A lysine, long and positively charged, stands at the rim of a largely helical patch of leucines and valines on the target, an SCD domain-containing protein from Euteleostomi. The binder directed at this patch is a nanobody. All structures and binding outcomes described here are computed predictions, not measurements.

Target sequence, possibly a single domain of the protein: MMNSIFRGVFVHRYRDRLADIRATCIEELGLWLKMDPDNFLNDRCLKYLGWTLYDKQSPVRLQCVRALQGLYQEKEFIGRLELFTNRFKERILSMVLDKDPDVAVEVVNLLVSLLM

Starting nanobody: QVQLQESGGGLVQAGGSLRLSCAASGFTIGSNIMGWYRQAPGKEREFVAWIIRNDLTVYADSVKGRFTISRDNAKNTVYLQMNSLKPEDTAVYYCARLSISGSSYSLYWGQGTQVTVSS

Numbering runs sequentially along each chain, without an antibody scheme. In the starting model, the nanobody's CDR1 touches target Val96, CDR2 spans the surface from Leu97 to Val112, and CDR3 reaches from the rim lysine, Lys89, to Leu115. Each candidate is made from the working design, the best so far, and compared with it.

## Candidate 1: L98W

Leu98 in CDR3 rests against target Leu111. Replacing it with tryptophan is predicted to diminish binding. No reliable pose emerges, perhaps because the indole is too large for the space that leucine fills.

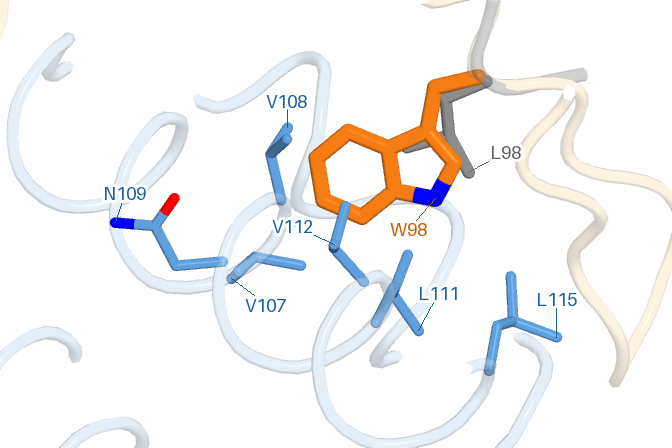
L98W overlaid on the earlier pose, with the old side chain gray, the new one orange, and target residues including Val108, Leu111 and Val112 blue. Throughout, dashed lines are the polar contacts of just the one model drawn; the text goes by what most predictions agree on, which may be fewer bonds.

## Candidate 2: L107A

Alanine replaces CDR3 Leu107, which lies against target Leu115. The calculation disfavors the mutation and cannot place the nanobody with confidence. A methyl group is probably too short to maintain the hydrophobic contact.

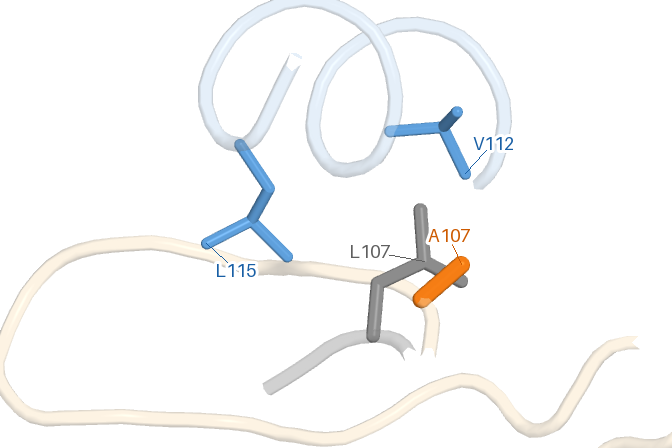
L107A overlaid on the earlier pose, beside target Val112 and Leu115.

## Candidate 3: I52F

Ile52 in CDR2, which only grazes target Val96 and Ala104, becomes phenylalanine. This is predicted to be deleterious. The resulting pose is uncertain, but light contact need not mean that there is room for a rigid ring.

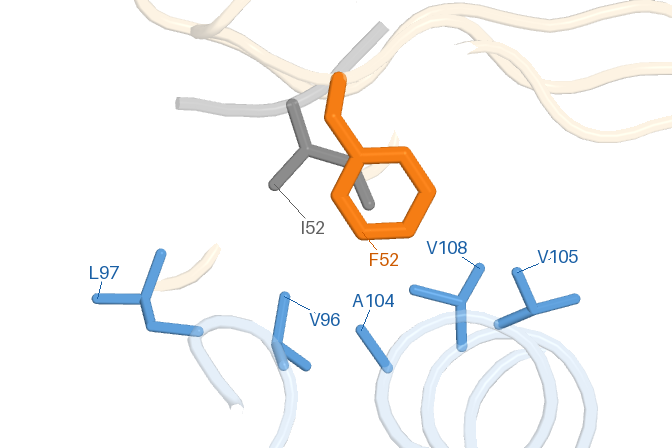
I52F near target Val96, Ala104, Val105 and Val108.

## Candidate 4: G102W

Tryptophan takes the place of CDR3 Gly102, which scarcely reaches target Leu93. Binding is predicted to diminish, and no dependable complex is found. The largest side chain may be more than this part of the loop can accommodate.

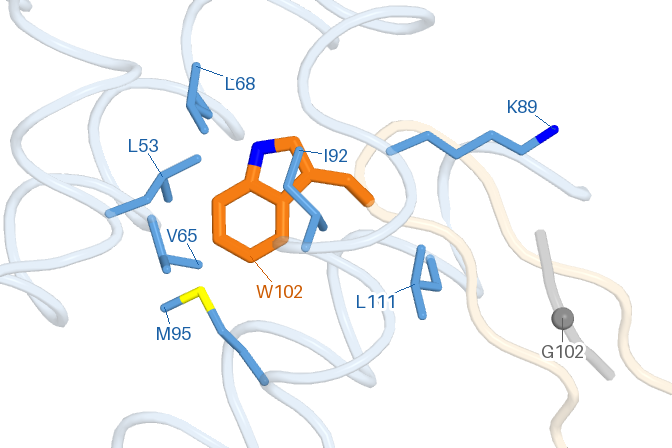
G102W overlaid on the earlier pose, among target residues including Lys89, Ile92 and Met95.

## Candidate 5: W50I

Trp50 in CDR2 covers target Val108 and Val112. Isoleucine here is disfavored by the calculation, which yields no trustworthy pose. Although still hydrophobic, it presumably cannot span the valines, a helical turn apart, as the broad indole does.

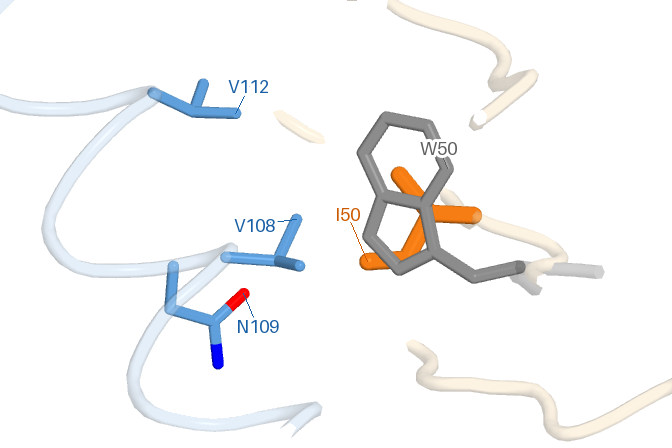
W50I facing target Val108, Asn109 and Val112.

## Candidate 6: L107Q

Binder Leu107, the partner of target Leu115, now becomes glutamine. The mutation is predicted to be deleterious and leaves the binding mode unresolved. Glutamine has the reach that alanine lacks, so the position seems to need nonpolar character as well as length.

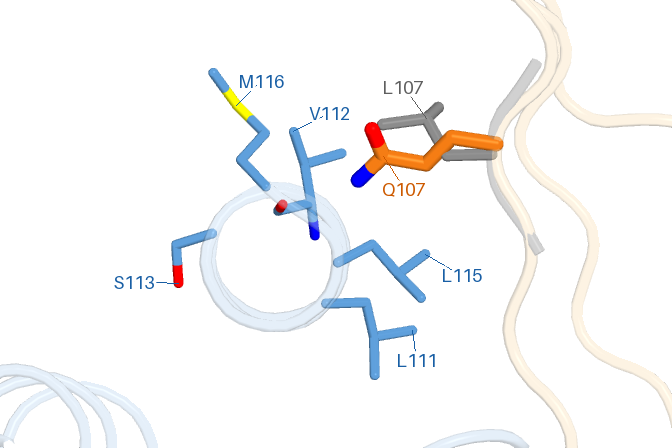
L107Q overlaid on the earlier pose, near target Val112, Leu115 and Met116.

## Candidate 7: I52L

Binder Ile52, in marginal contact with target Val96 and Ala104, is exchanged for its isomer leucine. The exchange is predicted to diminish binding, so the starting nanobody remains the working design. There is no reliable pose to inspect, but with volume unchanged, the location of the branch is a plausible cause.

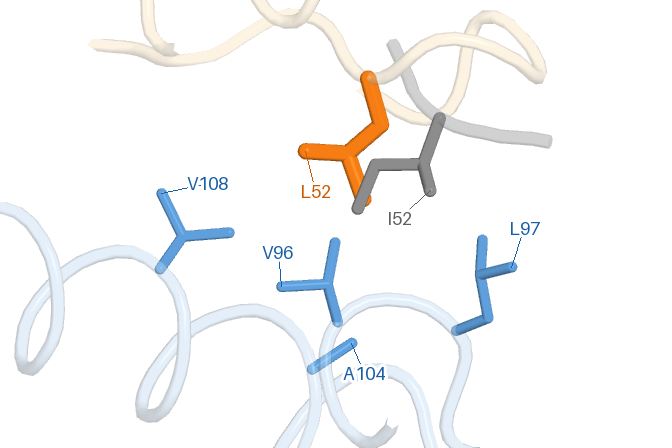
I52L near target Val96, Leu97, Ala104 and Val108.

## Candidate 8: G102I/Y105I

Two CDR3 residues become isoleucine: Gly102, which brushes target Leu93, and Tyr105, which lies across target Lys89, Leu93, Leu111 and Leu115. Together the mutations are predicted to boost binding, and both enter the working design.

Ile102 now leans on target Glu90, presumably on the methylene groups beneath its charge. Ile105 retains the leucine contacts but gives up Lys89. Added surface or a stiffer loop could account for the gain, though this candidate alone cannot assign it to either mutation.

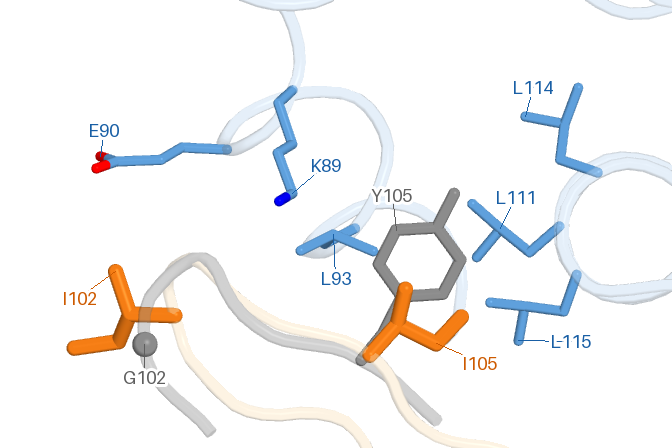
G102I/Y105I with target Lys89, Glu90, Leu93, Leu111 and Leu115.

## Candidate 9: R53Y

Tyrosine replaces CDR2 Arg53, which in the working design only skims target Val96, Leu97 and Asp98. The calculation disfavors this candidate and settles on no convincing pose. Such faint contacts explain little, although a flexible, positive side chain may suit the neighborhood of the acidic Asp98 better than a ring.

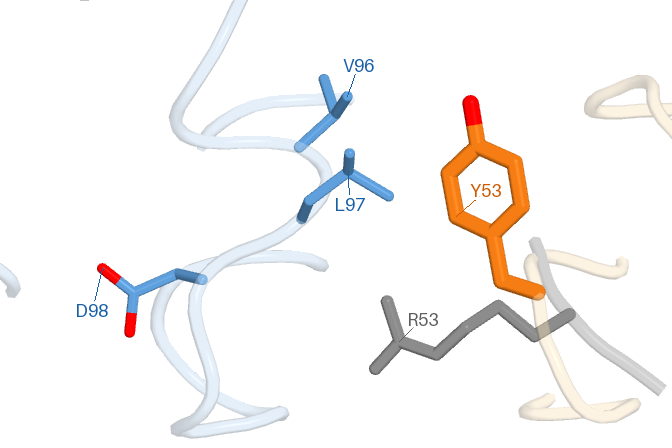
R53Y beside target Val96, Leu97 and Asp98.

## Candidate 10: N54E

Asn54 in CDR2 has no consistent contact with the target. Its mutation to glutamate is predicted to be beneficial and is carried forward. Glu54 finds no steady partner either, so the contacts do not explain the gain. An effect on loop conformation or longer-range electrostatics is possible.

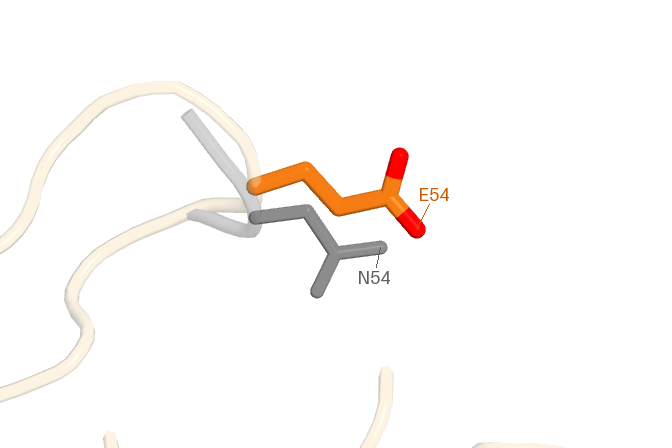
N54E, with no target residue close enough to be drawn.

## Candidate 11: I52L

Leucine is tried again at binder position 52, where isoleucine now sits against target Val105 and Val108. The mutation is predicted to diminish binding sharply.

Leu52 meets target Ala104 instead of the valines, and binder Ser103 loses its contact with target Glu90. Moving the branch one carbon outward appears to redirect the side chain. Taken with the phenylalanine result, this suggests that the site selects for isoleucine's compact, β-branched shape.

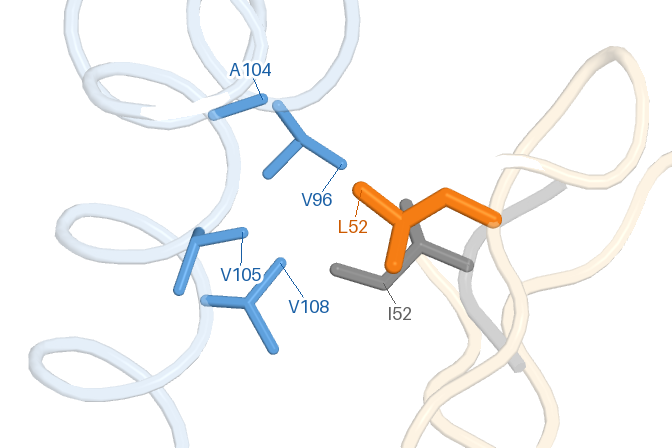
I52L among target Val96, Ala104, Val105 and Val108.

## Candidate 12: L56I/I100F

This candidate alters CDR2 Leu56, which touches target Pro101 and Val105, and CDR3 Ile100, which touches target Leu93 and Val96. The pair is strongly disfavored by the calculation.

Ile56 keeps only Pro101, Phe100 keeps only Val96, and binder Ser103 parts from target Glu90. Both replacements are hydrophobic, so poorer fit is the likely problem, but their separate effects are unknown.

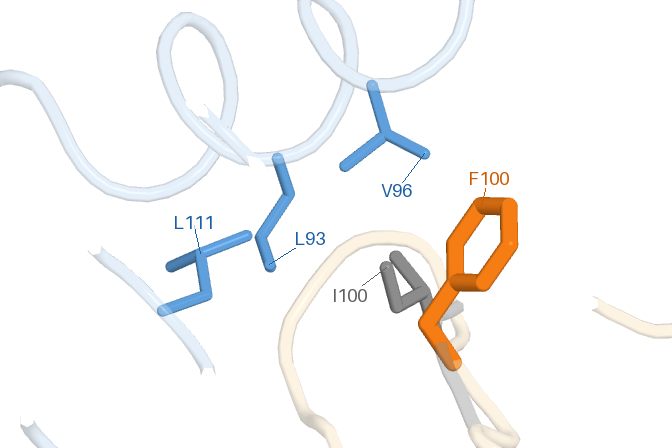
The I100F mutation of the pair, with target Leu93, Val96 and Leu111.

## Candidate 13: S106G

Ser106 in CDR3 makes only glancing contact with target Leu115. Glycine in its place is favored by the calculation and joins the working design.

Gly106 touches Leu115 just as lightly. Elsewhere, binder Leu98 leaves target Val112, and binder Ser103 loses both its backbone hydrogen bond to target Lys89 and its contact with Glu90. These changes do not account for the improvement. Glycine may instead allow the loop a more comfortable backbone conformation.

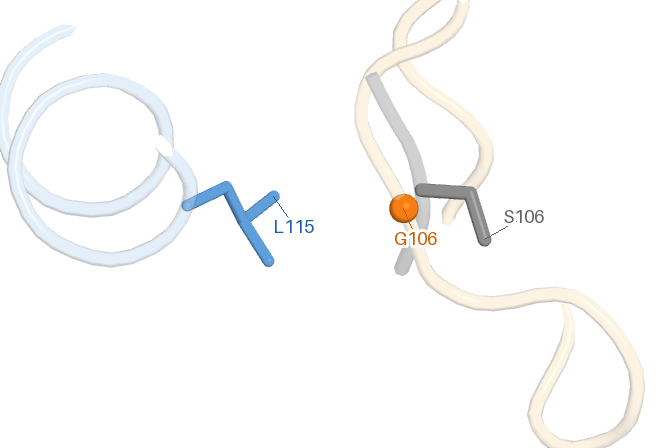
S106G beside target Leu115.

## Candidate 14: I105Y

Binder Ile105, by now resting on target Leu93 alone, reverts to tyrosine. The reversion is predicted to boost binding and is retained.

Tyr105 again reaches target Lys89, Leu93, Leu111 and Leu115. Its broad ring probably bridges the leucines and the lysine's aliphatic stem better than isoleucine can. This hints that G102I supplies the gain in candidate 8, although the intervening mutations make that inference uncertain.

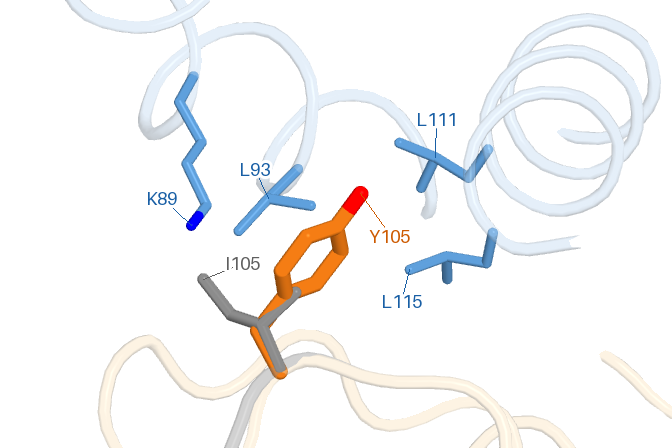
I105Y with target Lys89, Leu93, Leu111 and Leu115.

## Candidate 15: L56E

Glutamate replaces binder Leu56, which lies over target Pro101 and Val105. The change is predicted to be highly deleterious.

Glu56 hardly reaches Pro101. Binder Tyr37 gains contact with target Val112, but binder Tyr105 loses target Leu111 and binder Leu107 loses target Met116. A carboxylate is costly to strip of water against a nonpolar surface, and the distant changes suggest that the whole nanobody shifts in response.

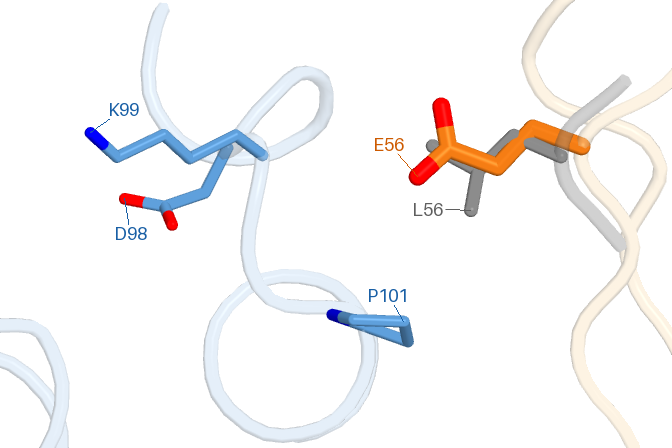
L56E with the earlier binder overlaid on the new pose, near target Asp98, Lys99 and Pro101.

## Candidate 16: R53Y/V58H

Two CDR2 residues change together: Arg53, now hydrogen-bonded to the backbone of target Asp98, and Val58, which abuts target Val105. The calculation disfavors the combination by a wide margin.

Tyr53 settles against target Val96 and Leu97 without the hydrogen bond, while His58 stays on Val105. CDR3 again loses its contacts with target Leu111 and Met116. R53Y is disfavored alone in candidate 9, so it probably contributes, whereas the part played by histidine cannot be separated.

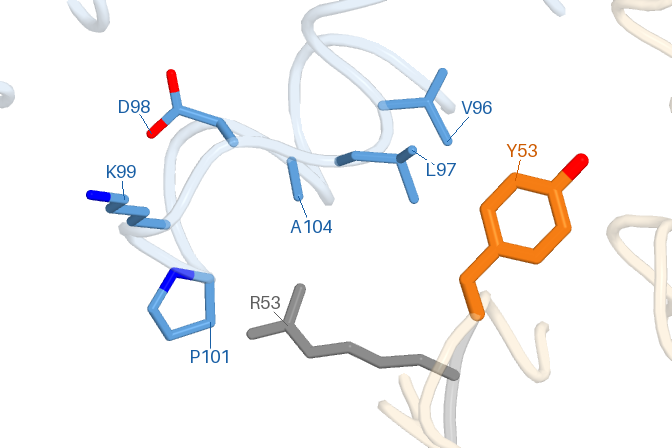
The R53Y mutation of the pair, near target Val96, Leu97 and Asp98.

## Candidate 17: L107T

Binder Leu107, which now contacts both Leu115 and Met116 of the target, becomes threonine. Binding is predicted to diminish greatly, and no credible pose remains. Threonine is both shorter and more polar than leucine, so it likely combines the drawbacks of alanine and glutamine.

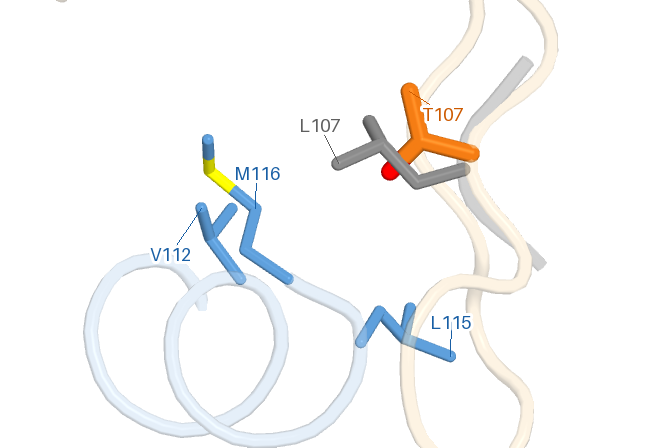
L107T overlaid on the earlier pose, beside target Val112, Leu115 and Met116.

## What the target asks of a binder

The best design overall is candidate 14, which differs from the start by N54E/G102I/S106G. It is strongly favored over the starting nanobody, and its interface is modelled with confidence.

Final sequence: QVQLQESGGGLVQAGGSLRLSCAASGFTIGSNIMGWYRQAPGKEREFVAWIIREDLTVYADSVKGRFTISRDNAKNTVYLQMNSLKPEDTAVYYCARLSISISSYGLYWGQGTQVTVSS

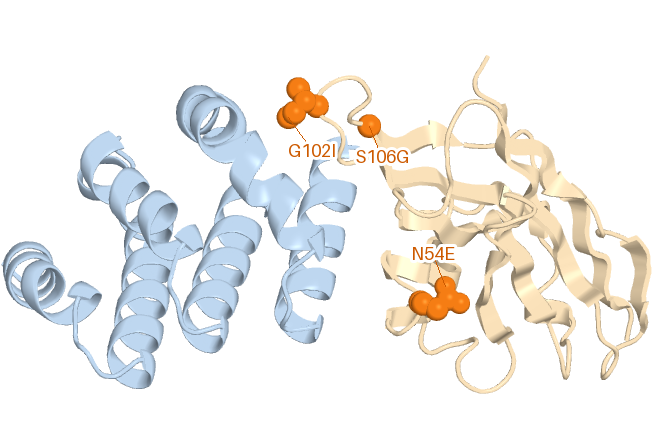
The whole final complex, with the target pale blue, the binder pale orange and the side chains that differ from the start as orange spheres.

The predictions favor a closely fitted hydrophobic surface across the target's helices. In CDR2, this means a broad aromatic Trp50 over target Val108 and Val112, a β-branched Ile52 against Val105 and Val108, and a nonpolar Leu56 on Pro101 and Val105. In CDR3, it means an aliphatic Leu98 on target Val108, the Tyr105 ring across Lys89 and the neighboring leucines, and a full-length hydrophobic Leu107 on Leu115 and Met116. Binder Ile33, Tyr37, Val58 and Ile100 complete this surface, though none is varied alone.

At the margins, the favored design has Arg53 hydrogen-bonded to the backbone of target Asp98 and Ile102 against target Glu90. Binder Glu54 and Gly106 are also preferred, despite little or no direct contact.

The predictions argue against bulky rings at binder positions 52, 53, 98 and 102, a smaller side chain at 50, a negative charge at 56, and short or polar residues at 107. Even exchanging isoleucine for leucine at 52 is disfavored, so a side chain for this patch is best chosen for its shape as well as its hydrophobicity.